User: The target is a HIT domain-containing protein from Actinomycetota: MHRYPQVTVRLNPKWWPGTPGNLLVVPHAHHENLFDLPLDLAEPLHRATRDAAIALKRALDCEGVSTRQHNEPAGHQDVWHYHVHVFPRYTDDGLYGSHGAWASAEEMSAMADRIRSAWPS

The starting binder is a nanobody: QVQLVESGGGLVQPGGSLRLSCAASGFTFSSYDMNWYRQVPGQGLEWVTSILKSGSTRYADSVKGRFTVSRDNPKSTVSLQMNSLKPEDTGVYYCMALNIYRDFIMHWGQGTQVTVSS

Modelled complex:
Amino acid sequence: MHRYPQVTVRLNPKWWPGTPGNLLVVPHAHHENLFDLPLDLAEPLHRATRDAAIALKRALDCEGVSTRQHNEPAGHQDVWHYHVHVFPRYTDDGLYGSHGAWASAEEMSAMADRIRSAWPS
Amino acid sequence: QVQLVESGGGLVQPGGSLRLSCAASGFTFSSYDMNWYRQVPGQGLEWVTSILKSGSTRYADSVKGRFTVSRDNPKSTVSLQMNSLKPEDTGVYYCMALNIYRDFIMHWGQGTQVTVSS
Repeated sequence: MHRYPQVTVRLNPKWWPGTPGNLLVVPHAHHENLFDLPLDLAEPLHRATRDAAIALKRALDCEGVSTRQHNEPAGHQDVWHYHVHVFPRYTDDGLYGSHGAWASAEEMSAMADRIRSAWPS
Repeated sequence: QVQLVESGGGLVQPGGSLRLSCAASGFTFSSYDMNWYRQVPGQGLEWVTSILKSGSTRYADSVKGRFTVSRDNPKSTVSLQMNSLKPEDTGVYYCMALNIYRDFIMHWGQGTQVTVSS
């Protein structure tokens, strides 16, 4: 999707039905979660997160953007490498009452093209 | 080319046991973290357990002490031993493979049904 020296942003194939276009911001170096994350990655990760959010607003004209980062099983961590979700939001989109669904390869390609074209310079 | 095939599901009474297996092919198995998820009726996809390439394990709180994940790298298999099963454990169990050092792409199996009912 988009690559920085220490961070990559990629499209997540699992979307919430009301909010298609879920991005993952992932550091290249392995850190299990927030508690293991060195502070010198804070700026690169935040920059990539901000750019991803701007790209979503431009590409999708969404009403808002949410970010999520999960730590430990009770915090809903299920992938044991630090990552930040960035995804579009809409009034009454039902996010917290919905289940994720898999996007097709065609949907993934089309969304990736829209978001890539909107990436801030 | 990546394939994950789950097996070992079935019908079992509460308190019983099942052992699930996931046979993997098409990638360097020893380089991947292996995971079990389940689709529970009326709920979304739920993470159950992970066994990292290092052999370290992680468990959801709802299964700790009852489930044990293991891997056999020479045979390219991951197994899930499920003991003291409860009706809440009913669902379709999926195997997932992920290499966090390569591409962060999740590879999924087709699932195997586990039904816990008296």

How does it sit on the target?

Expert: It lies across several loops and adjoining strands. With each chain numbered sequentially, CDR3 places Phe104 against target Leu24, Val26, Val79, His81 and His83, while the backbone of binder Asp103 hydrogen-bonds to target Arg10. CDR2 residues Leu52 and Arg58 rest on target Trp80, and Arg58 forms a salt bridge with target Glu32. The framework also participates, with Tyr37 and Trp47 meeting target Asp78 and Trp108 lying against target Trp102.

All structures and binding effects here are computed estimates that no experiment has checked.

User: What does p.Tyr101Leu do in CDR3?

Expert: Predicted affinity is essentially unchanged, so the starting design remains the current lead. Tyrosine lies against target His30, whereas leucine, in a shifted pose, meets target His28 and His81 and hydrogen-bonds to Arg10 through its backbone. Neighboring binder residues both gain and lose contacts, and the exchanges appear to cancel.

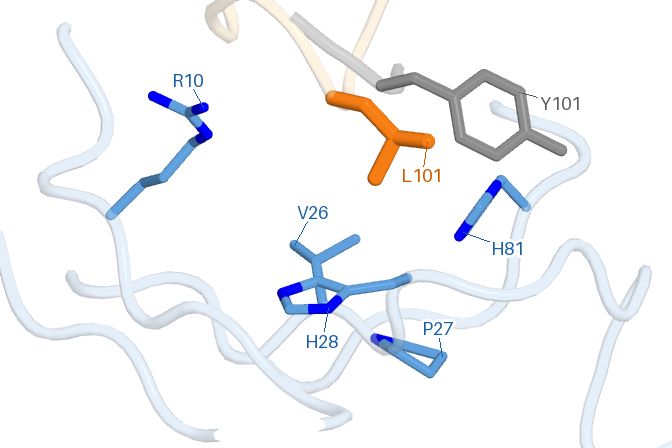
Here p.Tyr101Leu is shown near target Arg10, Val26, His28 and His81, with the old binder overlaid on the new pose, the old side chain gray, the new one orange and target residues blue. These views use one predicted model apiece and draw its polar contacts as dashes; some don't hold up in repeat predictions, and the text doesn't count them.

User: And p.Ser50Phe in CDR2?

Expert: This variant ranks far worse. Serine only grazes target Asp78 and Trp80, and with phenylalanine no reliable pose emerges. A light contact need not mean spare room, and the ring probably crowds this spot.

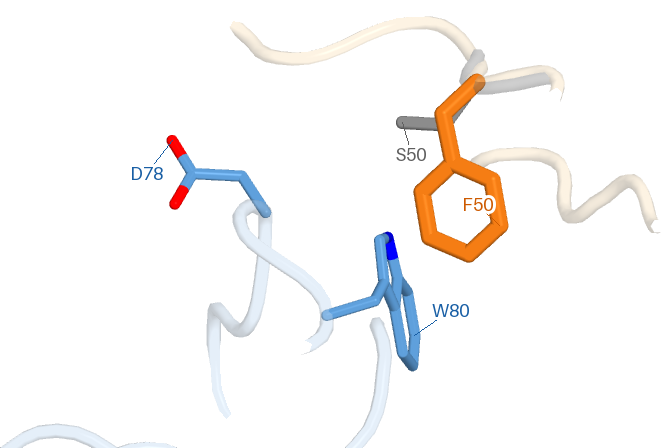
The p.Ser50Phe variant is overlaid on the lead's pose beside target Asp78 and Trp80.

User: What about p.Phe104Ser in CDR3?

Expert: Predicted affinity falls sharply, and the binding mode becomes uncertain. Phenylalanine covers a target patch of leucine, valine and histidine side chains, which a small, polar serine would presumably leave exposed.

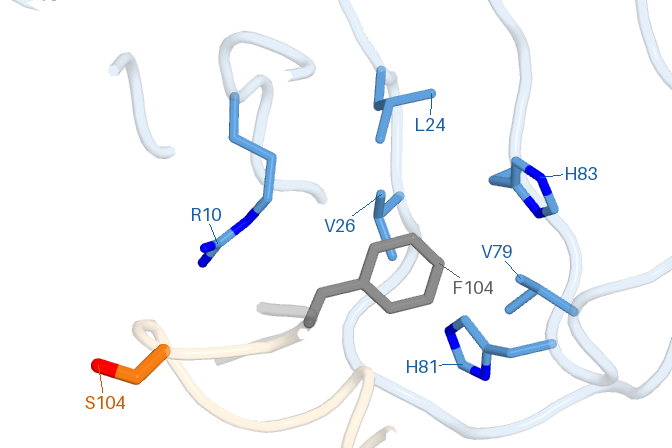
The p.Phe104Ser variant is placed on the lead's pose near target Leu24, Val26, Val79 and His83.

User: How does p.Phe104Gln compare?

Expert: It also ranks far below the current lead, without a dependable pose. Glutamine reaches farther than serine, but its polar amide is likely a poor substitute for a ring against target Leu24, Val26 and Val79.

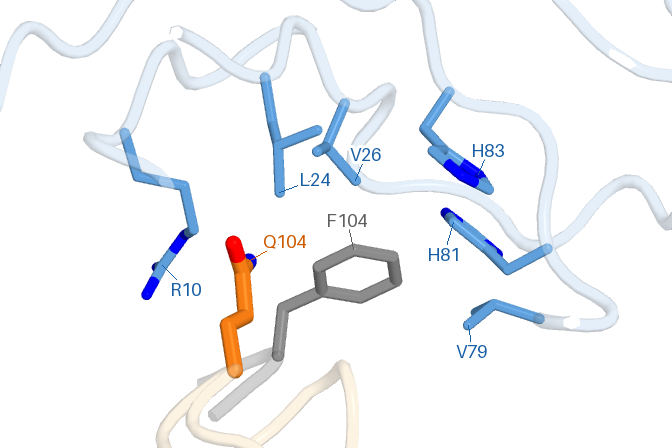
The p.Phe104Gln variant is superimposed on the lead's pose near target Leu24, Val26, Val79 and His81.

User: What happens next door with p.Asp103Gly?

Expert: The predicted effect is strongly negative, and the binder has no clear placement. Aspartate's hydrogen bond to target Arg10 uses the backbone, which glycine retains, so that contact alone cannot explain it. Glycine may loosen CDR3, and it removes a negative charge near the arginine.

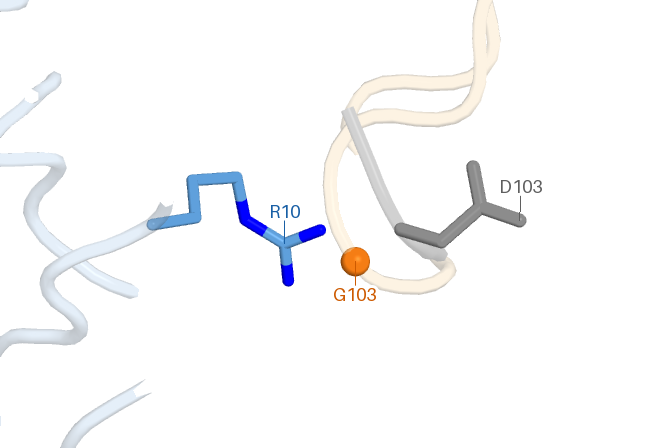
The p.Asp103Gly variant is overlaid on the lead's pose beside target Arg10.

User: What does p.Tyr59Arg do in CDR2?

Expert: The ranking hardly moves, and the current lead stays. Tyrosine and arginine both just brush target Pro73, suggesting a position at the margin of the interface.

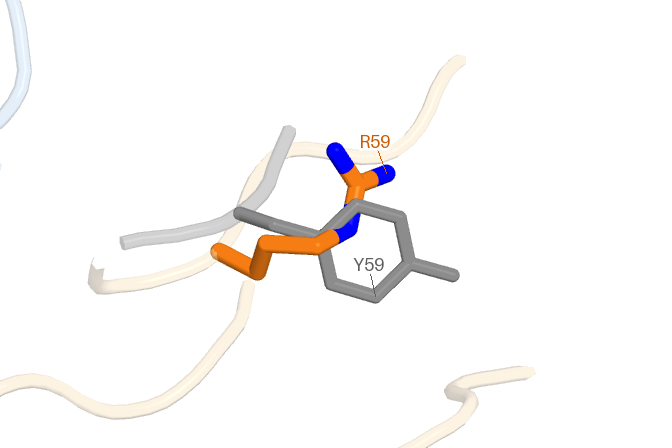
This view shows p.Tyr59Arg, with no target residue close enough to draw.

User: And p.Leu98Arg/p.Tyr101Glu, both in CDR3?

Expert: Predicted affinity is much lower, with no trustworthy pose. In the lead, Leu98 presses against target Val79 and Tyr101 against target His30. Putting charges at these packing positions may be costly, but the mutations cannot be judged separately.

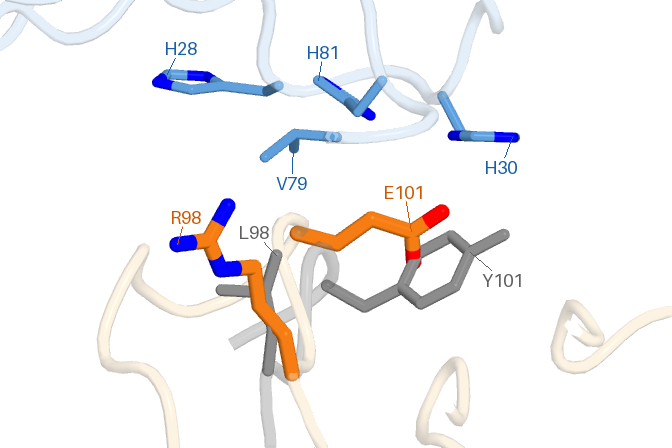
This close-up shows p.Leu98Arg/p.Tyr101Glu with target His28, His30, Val79 and His81.

User: What about p.Arg58Ile in CDR2?

Expert: It ranks far lower and yields no convincing pose. Arginine both pairs with target Glu32 and lies against target Trp80. Isoleucine offers a hydrophobic surface but cannot form the salt bridge, a likely reason for the drop.

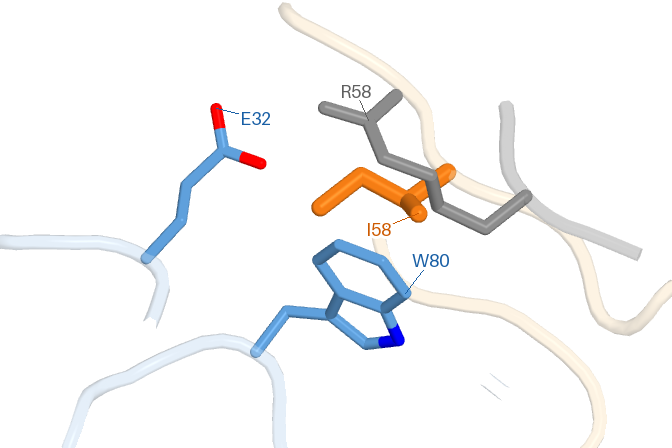
Target Glu32 and Trp80 are drawn around p.Arg58Ile.

User: How does p.Phe104Trp fare?

Expert: Predicted affinity rises, and this variant becomes the current lead. Tryptophan keeps the contacts with target Leu24, Val26, Val79 and His83, giving up His81 and reaching Arg10. Binder Met106 also comes to rest on target Trp102. Together with the serine and glutamine results, this suggests the patch favors a broad aromatic surface.

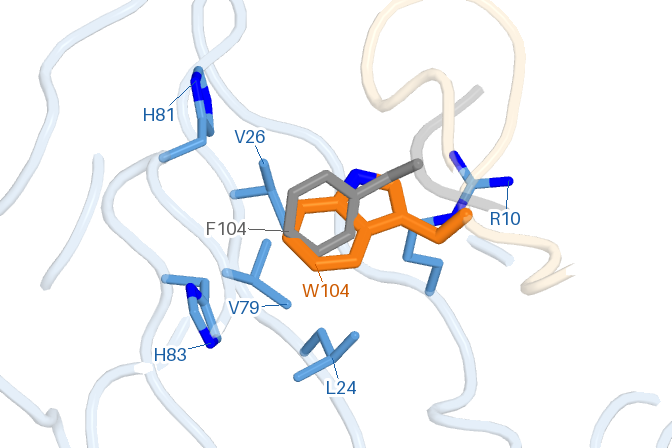
The p.Phe104Trp mutation is shown among target Arg10, Leu24, Val26, Val79, His81 and His83.

User: What does p.Arg58Trp/p.Asp103Tyr do?

Expert: The predicted effect is strongly negative, leaving the pose unresolved. Tryptophan cannot reproduce Arg58's salt bridge to target Glu32, and tyrosine replaces an aspartate that now only skims target Arg10. Each position has already fared badly on losing its charge, so either or both could be responsible.

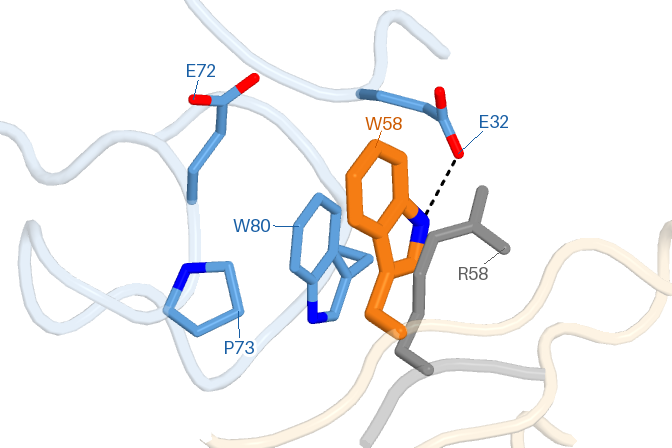
The p.Arg58Trp half of the pair is shown with target Glu32, Glu72, Pro73 and Trp80.

User: And p.Tyr59Ala/p.Leu98Val?

Expert: This pair ranks worse than the current lead. Alanine grazes target Pro73 as tyrosine does, while valine loses leucine's steady contact with target Val79. The shorter reach at binder position 98 is a plausible cause, although neither mutation is seen alone.

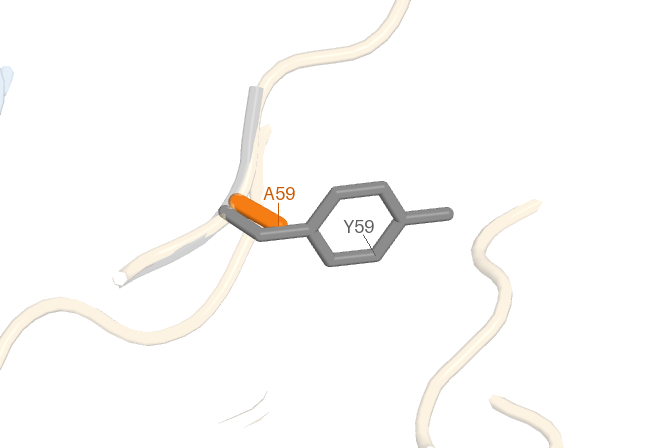
The p.Tyr59Ala half of the pair appears with no target residue in drawing range.

User: What about p.Leu52Tyr in CDR2?

Expert: Predicted affinity falls steeply, and no pose is well supported. Leucine sits against target Trp80, where the longer, rigid tyrosine may not fit.

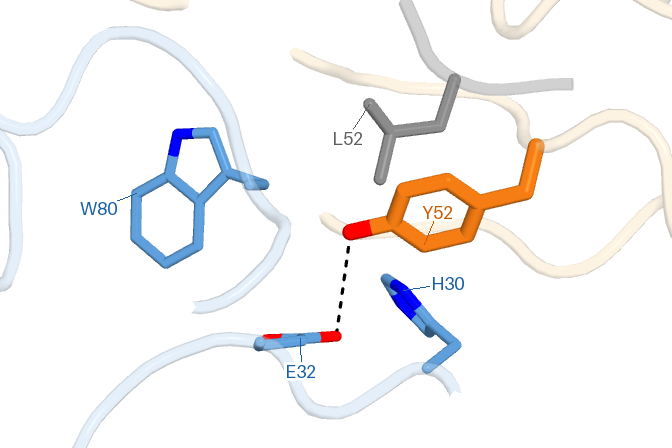
Target His30, Glu32 and Trp80 are shown around p.Leu52Tyr.

User: How does p.Tyr59Ile do?

Expert: It ranks about level with the current lead and is not kept. Isoleucine, like tyrosine, makes only glancing contact with target Pro73. Binder Ser50 gains a hydrogen bond to target Trp80, with no evident benefit.

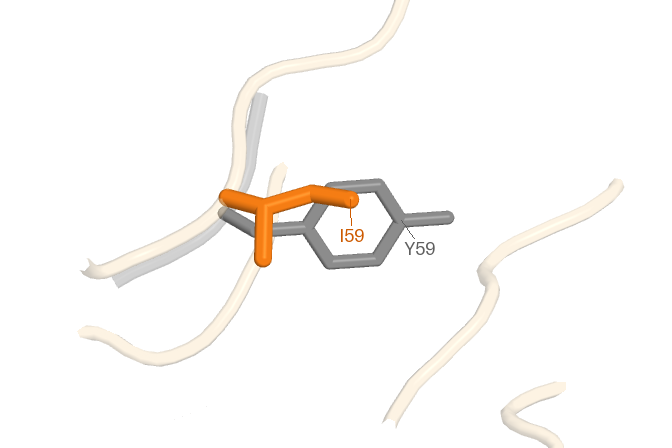
This close-up shows p.Tyr59Ile, without any target residue near enough to include.

User: And p.Ile100Val in CDR3?

Expert: The predicted effect is positive, making this the current lead. Valine lies against target His81 just as isoleucine does, and binder Asp103 gains a salt bridge to target Arg10. The smaller side chain may let the loop settle so that those charges meet.

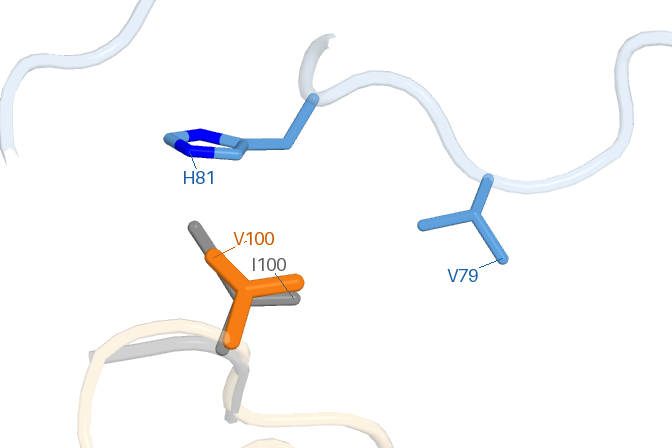
The p.Ile100Val mutation is drawn beside target Val79 and His81.

User: What happens with p.Arg58Lys/p.Ile105Glu?

Expert: Predicted affinity is higher, and both mutations pass into the current lead. Lysine preserves the salt bridge to target Glu32 and the packing against Trp80, consistent with a need for a long, positive side chain. CDR3 position 105 has no lasting target contact as either isoleucine or glutamate. The contacts therefore do not explain the gain, and neither mutation can be credited alone.

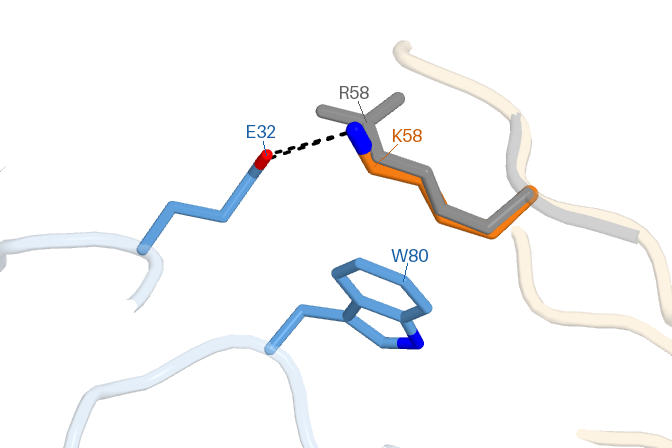
The p.Arg58Lys half of the pair is shown with target Glu32 and Trp80.

User: What does p.Tyr59Phe do?

Expert: The predicted effect is neutral, so the current lead keeps its tyrosine. Removing the hydroxyl leaves the same faint touch on target Pro73.

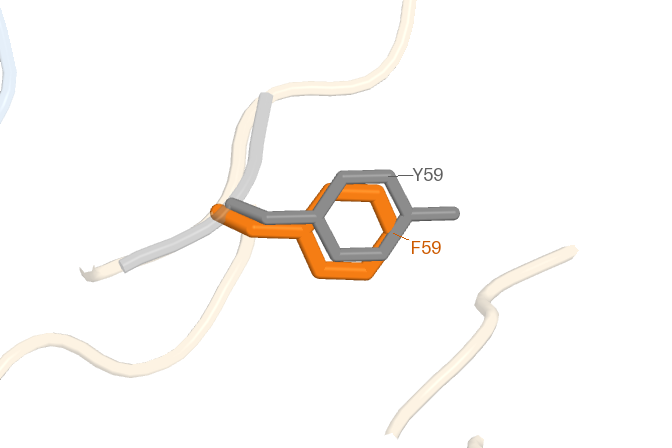
The p.Tyr59Phe mutation is shown with no target residue close enough to appear.

User: And p.Ser50Arg?

Expert: The variant ranks far worse and has no credible pose. Serine only lightly meets target Asp78 and Trp80. Arginine could in principle pair with that aspartate, but its resemblance in outcome to phenylalanine points to a shortage of space.

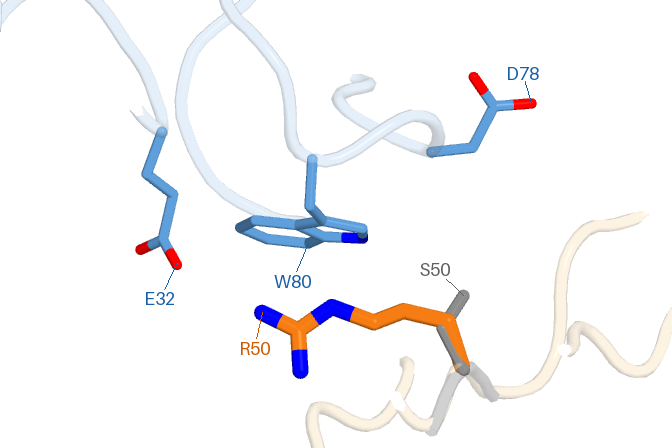
The p.Ser50Arg variant is overlaid on the lead's pose near target Glu32, Asp78 and Trp80.

User: Which design ranks best overall?

Expert: The one carrying p.Arg58Lys/p.Ile100Val/p.Phe104Trp/p.Ile105Glu ranks far above the start, with moderate confidence in its predicted interface.

Its sequence is: QVQLVESGGGLVQPGGSLRLSCAASGFTFSSYDMNWYRQVPGQGLEWVTSILKSGSTKYADSVKGRFTVSRDNPKSTVSLQMNSLKPEDTGVYYCMALNVYRDWEMHWGQGTQVTVSS

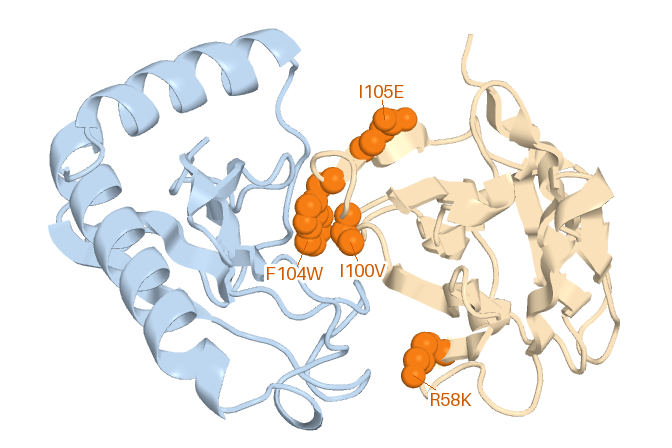
The whole final complex has the target in pale blue, the binder in pale orange and the side chains that differ from the start as orange spheres.

User: What does this target want from a binder?

Expert: The predictions favor a large aromatic at binder position 104, preferably tryptophan, over target Leu24, Val26, Val79 and His83. They favor a long, positive side chain at binder position 58 for target Glu32 and Trp80, aspartate at 103 facing target Arg10, and a compact valine at 100 against target His81. Binder Leu52 on target Trp80 looks worth keeping, as does Leu98 on target Val79, though the latter rests on paired mutations. Framework Tyr37, Trp47 and Trp108 hold contacts in both the starting and final models, but their alternatives are unexplored.

In the binder, position 59 tolerates varied side chains and position 101 accepts leucine. The predictions disfavor bulk at 50, tyrosine at 52, serine or glutamine at 104, and loss of the charge at 58 or 103.